Designing a nanobody against a TfoX N-terminal domain-containing protein

The target is a bacterial TfoX N-terminal domain-containing protein, possibly just one domain of it: MPWKKASPSLIELLEKTVVKYPCDRRFMFGSPTFFINNNMFAGVHQDTVILRLSEADRQRIYARYPDVKPFTPMAGRPMKEYAALPENIVKNAAVFGEWLGRSFDFTRSLPPKKSGRKK

The starting binder is a nanobody, numbered sequentially along its chain: QVQLVESGGGMVQPGGSLRLSCAASGFTFSLHPMSWVRRAPGKGPEWVSTISSDGGSTSYADSVKGRFTISRDNAKNTLYLQMNSLKPEDTALYYCATQTYTDDDMKEHWGQGTQVTVSS

A model of the two together, with the target as the first chain:
Amino acid sequence: MPWKKASPSLIELLEKTVVKYPCDRRFMFGSPTFFINNNMFAGVHQDTVILRLSEADRQRIYARYPDVKPFTPMAGRPMKEYAALPENIVKNAAVFGEWLGRSFDFTRSLPPKKSGRKK
Amino acid sequence: QVQLVESGGGMVQPGGSLRLSCAASGFTFSLHPMSWVRRAPGKGPEWVSTISSDGGSTSYADSVKGRFTISRDNAKNTLYLQMNSLKPEDTALYYCATQTYTDDDMKEHWGQGTQVTVSS
Repeated sequence: MPWKKASPSLIELLEKTVVKYPCDRRFMFGSPTFFINNNMFAGVHQDTVILRLSEADRQRIYARYPDVKPFTPMAGRPMKEYAALPENIVKNAAVFGEWLGRSFDFTRSLPPKKSGRKK
Repeated sequence: QVQLVESGGGMVQPGGSLRLSCAASGFTFSLHPMSWVRRAPGKGPEWVSTISSDGGSTSYADSVKGRFTISRDNAKNTLYLQMNSLKPEDTALYYCATQTYTDDDMKEHWGQGTQVTVSS
């Protein structure tokens, strides 16, 4: 796996779009990542924006946008709850805004996770 | 339990060298990319270097390129950072770091760090 730096243009687009949502910003390996009640919902990985989505919304986004794939940070091991959106989707402000909004609404409905805990 | 234990820090004069080690346990080391991250006094974390799981790909922050070399020994579950031509601005607590993944979550794991002090 090549460690390609997160796209600066995608970081800018995500940060601009996410400012209207109350959430926590953290850096994970030099890339901004966004949380609600310690649940991650959005970030940039290389040349994609990753979004946590409900199962229904994952089915819809994959059917509607063939270039959107499950996020797979390790080969053969997807993070099944996350979709990876390529630049062409993220650059469409109306489309990206809609799906970021769906991601925010889904993730804020989840039980809070405890920071720094064990399970 | 993921455990990462850094060692090899110390005091060194500018222009000197140090080699850091990180002993890893509690996960399959050979399947995970590994990183070095540093935190200077009063500053936030700064990414230094990353190495792929098999060691075939490396990357470095611009501030350390040409001076630092990341490597790993998967048989010994150990990550290394060779630091040459050290500068006062390299003074920091150096952490070994990795990420583990589930379907819904990504966790960062850090050691306690090893102090590097470059003083003139």

The structures and outcomes here are computed rather than measured, so read every effect on binding as a prediction.

What do T50I and Y101A do, when the binder's Thr50 rests on target Trp3 and its Tyr101 on target Pro73, Met74 and Met79? Predicted affinity is about the same, and the starting design remains the incumbent, the best so far. Ile50 still meets Trp3, while Ala101 keeps only Met79. The ring may be dispensable, or one change may offset the other.

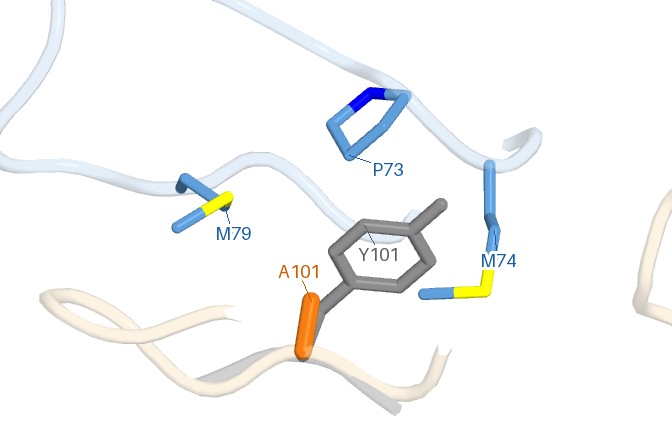
Y101A beside target Pro73, Met74 and Met79, with the old side chain gray, the new one orange and target residues blue. Only one of the repeated predictions is pictured each time, with dashes for its possible hydrogen bonds; the text follows the consensus of the predictions, so the two can differ.

How about Y101K at that same patch, with A97G trimming a CDR3 residue that touches target Phe29? The pair is expected to hurt. No reliable binding pose emerges, so the cause is uncertain, though a charge may suit the nonpolar patch poorly.

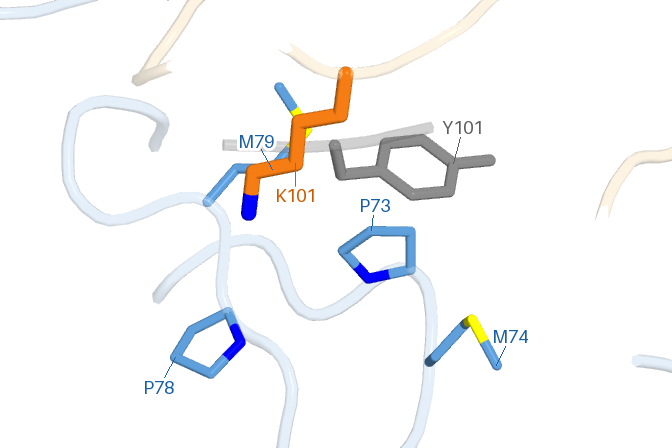
Y101K near target Pro73, Met74 and Met79.

In CDR1, Leu31 grazes target Met74 and Pro33 lies against target Trp3, so what follows from L31S and P33A? The modelled interface holds roughly level. Ser31 still skims Met74 and Ala33 has no lasting partner, but binder Trp47 now meets Trp3, perhaps compensating.

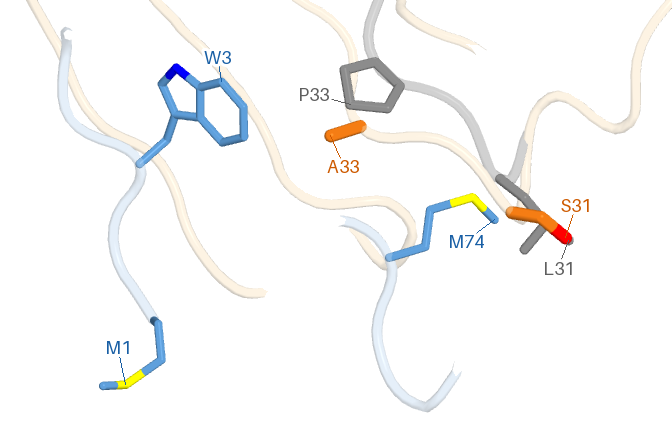
P33A and L31S with target Met1, Trp3 and Met74.

What if S52T alters a serine that brushes target Trp3, while M106F replaces a methionine nestled against target Met28, Met40 and Met79? Predicted affinity is lower. The binder cannot be placed with confidence; possibly a rigid ring fits among those methionines less well than a flexible chain, though Thr52 could also be responsible.

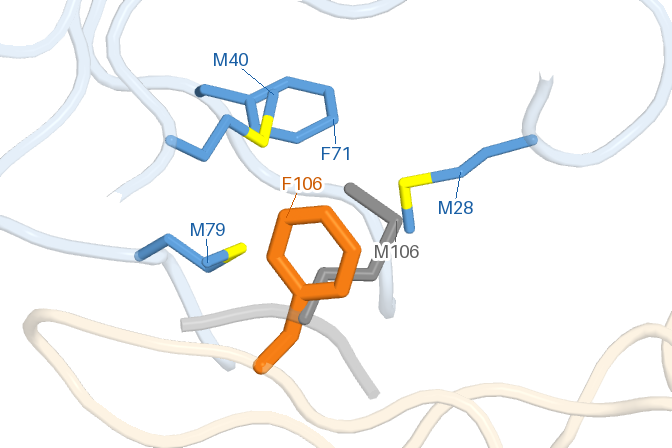
M106F among target Met28, Met40, Phe71 and Met79.

Do L31K and S53G matter, given that binder Leu31 only skims target Met74 and binder Ser53 has no consistent partner? They leave predicted affinity essentially unchanged. Lys31 hardly reaches Met74 and Gly53 stays unengaged, which probably explains the tolerance.

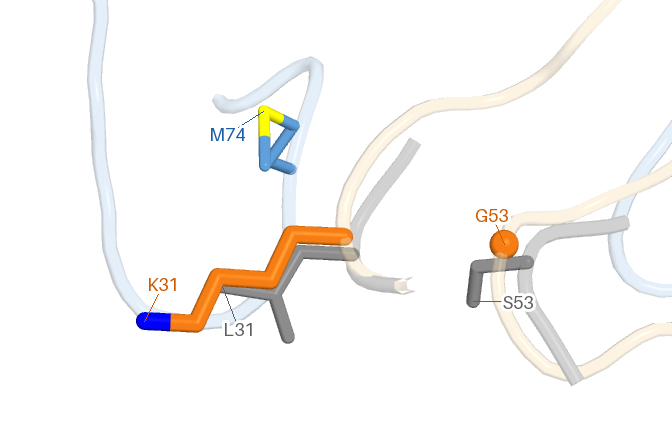
L31K and S53G with target Met74.

Binder Gln99 lies on target Phe29. Binder Asp104 forms salt bridges with target Arg52 and Lys113, sits against the like-charged Glu81 and has a backbone hydrogen bond to Tyr82. What happens with Q99L and D104G? The modelled interface deteriorates, and no dependable pose remains. Glycine may loosen CDR3, but this variant cannot separate the changes.

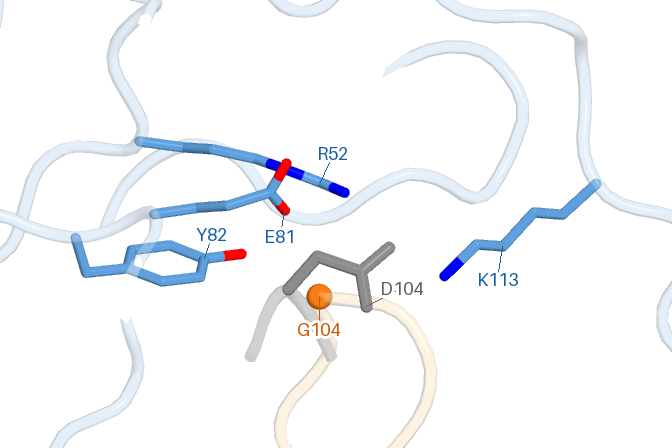
D104G beside target Arg52, Glu81, Tyr82 and Lys113.

What comes of P33L, at the binder's contact with target Trp3, and Y101F, on the target's Pro73, Met74 and Met79 patch? Little difference in binding is expected. Both new residues keep those partners, and binder Lys107 picks up target Arg117. The tyrosine hydroxyl appears unnecessary.

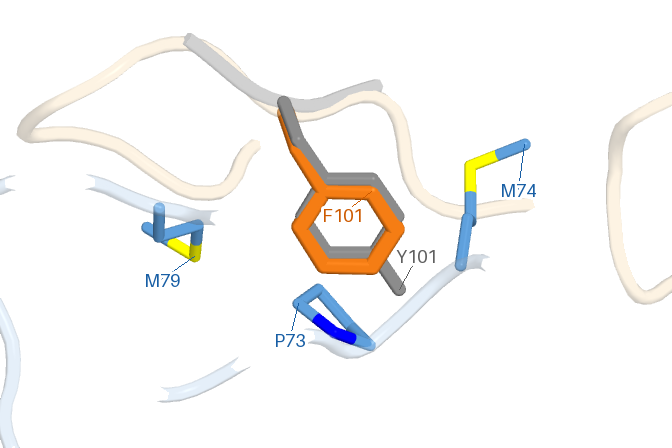
Y101F against target Pro73, Met74 and Met79.

How does Q99L, at the contact with target Phe29, fare alongside S52G, at the edge of target Trp3? The modelled interface improves, and this variant becomes the incumbent. Leu99 stays on Phe29, while Gly52 lightly touches target Met1 and Trp3. A nonpolar leucine plausibly suits the aromatic ring better than glutamine does, although glycine may contribute by making room.

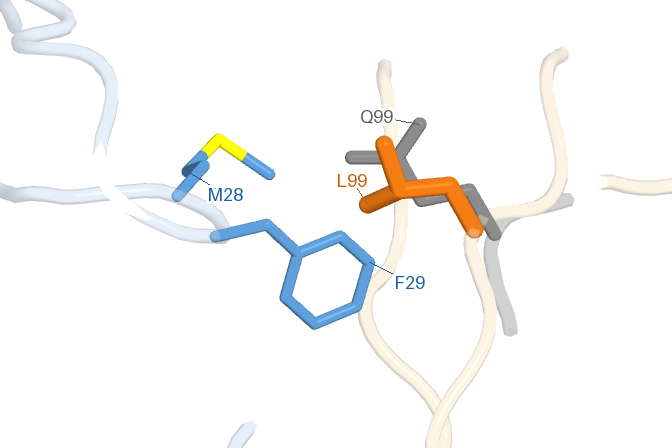
Q99L next to target Met28 and Phe29.

On this new incumbent, what if D104G removes the carboxylate paired with target Arg52 and Lys113, and K107I replaces a lysine with no regular target contact? Predicted affinity is lower. Again the complex has no trustworthy pose, and suspicion falls on Gly104, which this variant shares with an earlier loss.

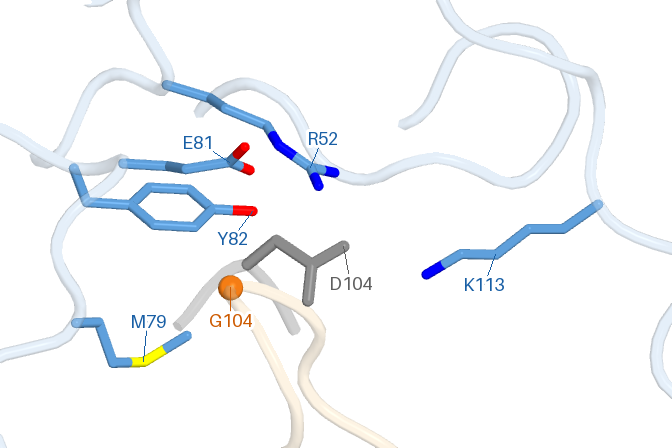
D104G with target Arg52, Glu81, Tyr82 and Lys113.

With binder Leu99 on target Phe29 and binder Met106 on target Met40 and Met79, what do L99M and M106Y bring? Together they are expected to hurt. Met99 retains Phe29, but Tyr106 leaves Met79 and lies against target Met28, Phe35 and Met40. Binder Asp103 loses its backbone hydrogen bond with target Glu81, suggesting that the bulky ring displaces the loop.

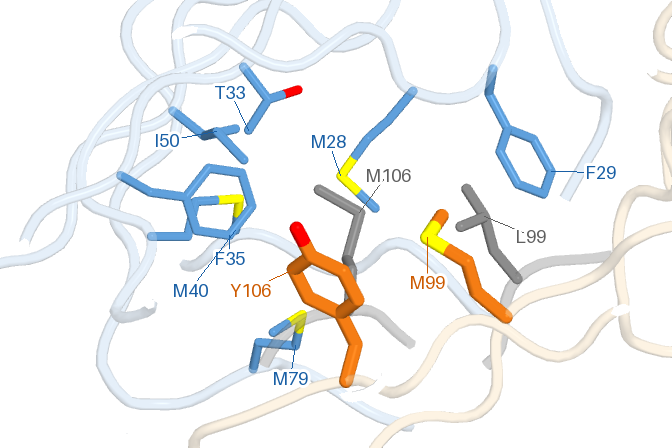
M106Y and L99M amid target Met28, Phe29, Phe35, Met40 and Met79.

What about H32Y, where histidine meets target Met74, with D104L at the salt bridges to target Arg52 and Lys113? The modelled interface deteriorates. There is no convincing pose to inspect, but leucine may be ill suited to such charged surroundings, and the larger Tyr32 may share the blame.

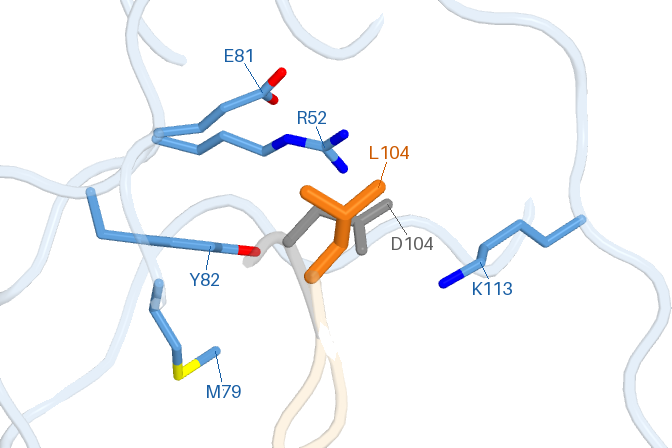
D104L near target Arg52, Glu81, Tyr82 and Lys113.

What if D104S replaces that same salt-bridging aspartate, with K107I again at the unengaged lysine? Predicted affinity is higher, and both changes enter the incumbent. Ser104 gives up the salt bridges but keeps the contact with target Glu81 and the backbone hydrogen bond to target Tyr82, while Ile107 finds no stable partner. Only position 104 distinguishes this from the D104G and K107I variant, so serine is favored over glycine. It may relieve repulsion from Glu81 without making the loop too flexible.

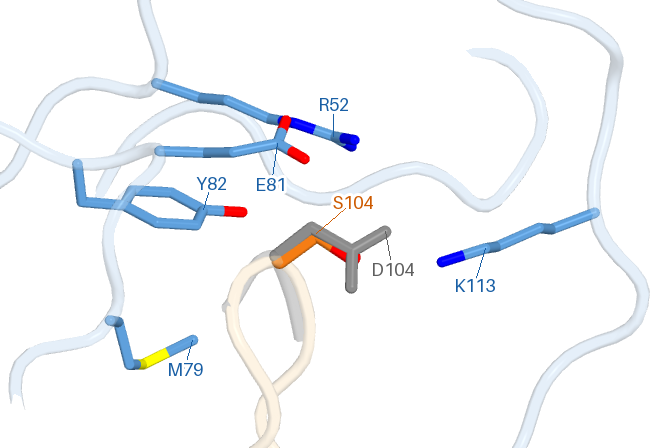
D104S beside target Arg52, Glu81, Tyr82 and Lys113.

Binder Ser59 touches target Trp3 and Lys5, and binder Asp103 pairs its backbone with those of target Lys80 and Glu81. How do S59L and D103G fare? Predicted affinity is much lower. Leu59 keeps its partners, but Gly103 loses the pairing and merely brushes target Met79. Although glycine can form the same hydrogen bonds, its flexibility probably lets this stretch slip out of alignment.

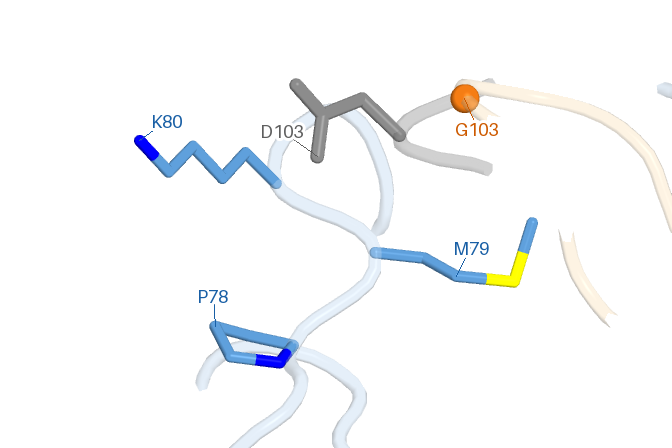
D103G near target Pro78, Met79 and Lys80.

What does D103W do to that backbone pairing, when S35D also alters a binder contact with target Phe29? The modelled interface deteriorates sharply. Trp103 keeps the bond with target Lys80 but only leans on Glu81, and binder Met106 loses target Met28. Asp35 gains a hydrogen bond to the Phe29 backbone, yet burying its charge could be costly, as could the bulk at 103.

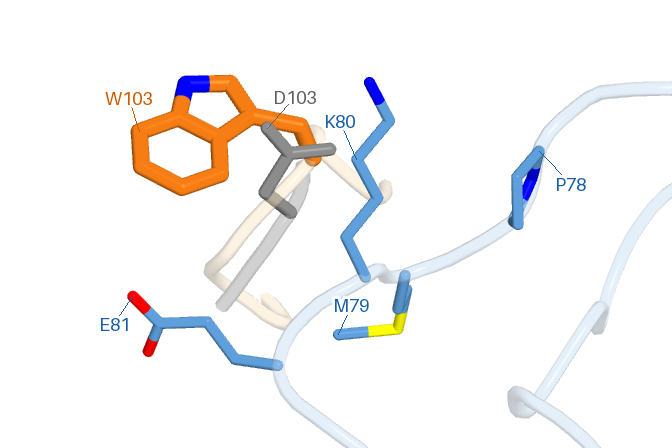
D103W alongside target Met79, Lys80 and Glu81.

Does anything shift with D54L, at a residue with no firm contact, and S59E, beside target Trp3 and Lys5? Predicted affinity scarcely moves, and the incumbent stays. Leu54 remains unengaged, and Glu59 touches the same neighbors without forming a salt bridge to Lys5.

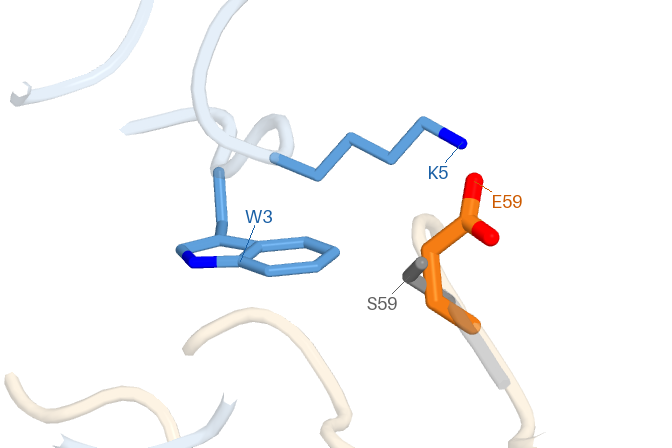
S59E with target Trp3 and Lys5.

What results from L31M, where leucine grazes target Met74, and T50I, where threonine rests on target Trp3? The pair is expected to help and is carried forward. Met31 settles against Met74, and Ile50 spans target Trp3 and Phe29. Binder Pro33 also reaches Phe29, binder Glu108 hydrogen-bonds to its backbone, and binder Trp47 meets target Phe27. Fuller nonpolar packing is the likely reason, though neither change can be credited alone.

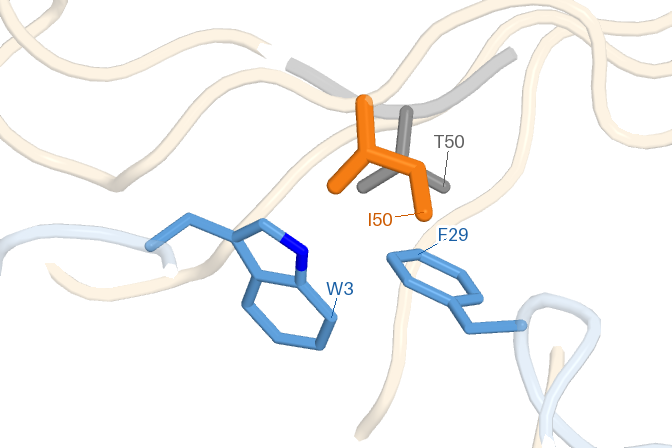
T50I beside target Trp3 and Phe29.

How do G52W, at a glycine skimming target Met1 and Trp3, and Y101V, on target Pro73, Met74 and Met79, affect this incumbent? Predicted affinity is lower. Trp52 reaches target Trp3, Lys4 and Lys5, but Val101 trades Met74 for Trp3, and binder Trp47 loses target Phe27, Phe29 and Gly30. The added contacts may come at the price of shifting the binder.

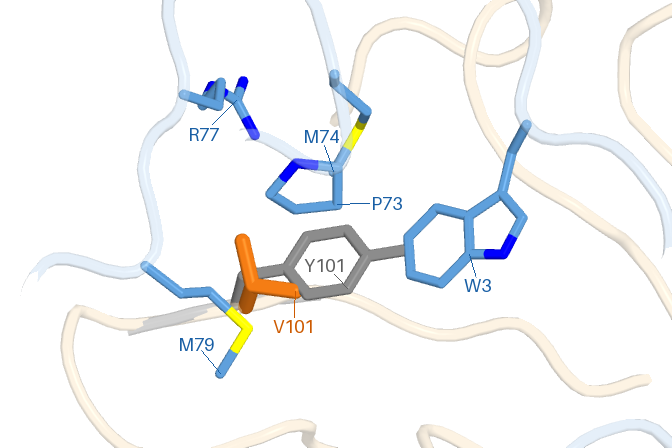
Y101V with target Trp3, Pro73, Met74 and Met79.

What if G52L replaces that glycine, and S104R the serine touching target Glu81 and Tyr82? These changes are expected to hurt badly. Arg104 keeps those contacts but brings its positive charge close to target Arg52. Leu52 meets target Trp3, while binder Pro33 loses it and binder Ser53 loses a hydrogen bond to target Met1. Repulsion and crowding are both plausible causes.

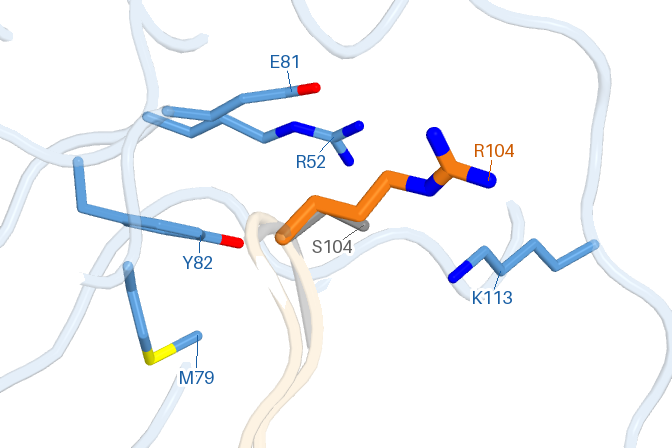
S104R near target Arg52, Glu81, Tyr82 and Lys113.

The best design overall carries L31M, T50I, S52G, Q99L, D104S and K107I, with a confidently modelled interface and far higher predicted affinity than the start: QVQLVESGGGMVQPGGSLRLSCAASGFTFSMHPMSWVRRAPGKGPEWVSIIGSDGGSTSYADSVKGRFTISRDNAKNTLYLQMNSLKPEDTALYYCATLTYTDSDMIEHWGQGTQVTVSS

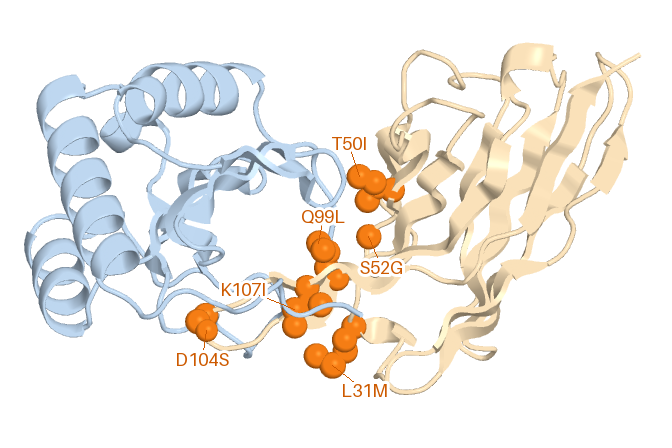
The final complex, with the target pale blue, the binder pale orange and side chains that differ from the start as orange spheres.

The predictions favor a binder that covers target Trp3 and Phe29 with nonpolar side chains, here Pro33, Trp47, Ile50 and Leu99, and keeps neighboring position 52 tiny. They also favor a flexible methionine at 106 against target Met28, Met40, Phe71 and Met79. Binder Met31, His32 and Tyr101 cover target Met74, and phenylalanine seems an acceptable substitute at 101.

Along target Lys80, Glu81 and Tyr82, the favored CDR3 preserves its backbone hydrogen bonds, with aspartate at 103 and a small polar serine at 104, while its Asp105 pairs with target Lys113. Since the changes came in pairs, individual warnings are tentative, but the predictions argue against glycine or tryptophan at binder position 103, glycine, leucine or arginine at 104, aromatic rings at 106, and anything larger than serine at 52.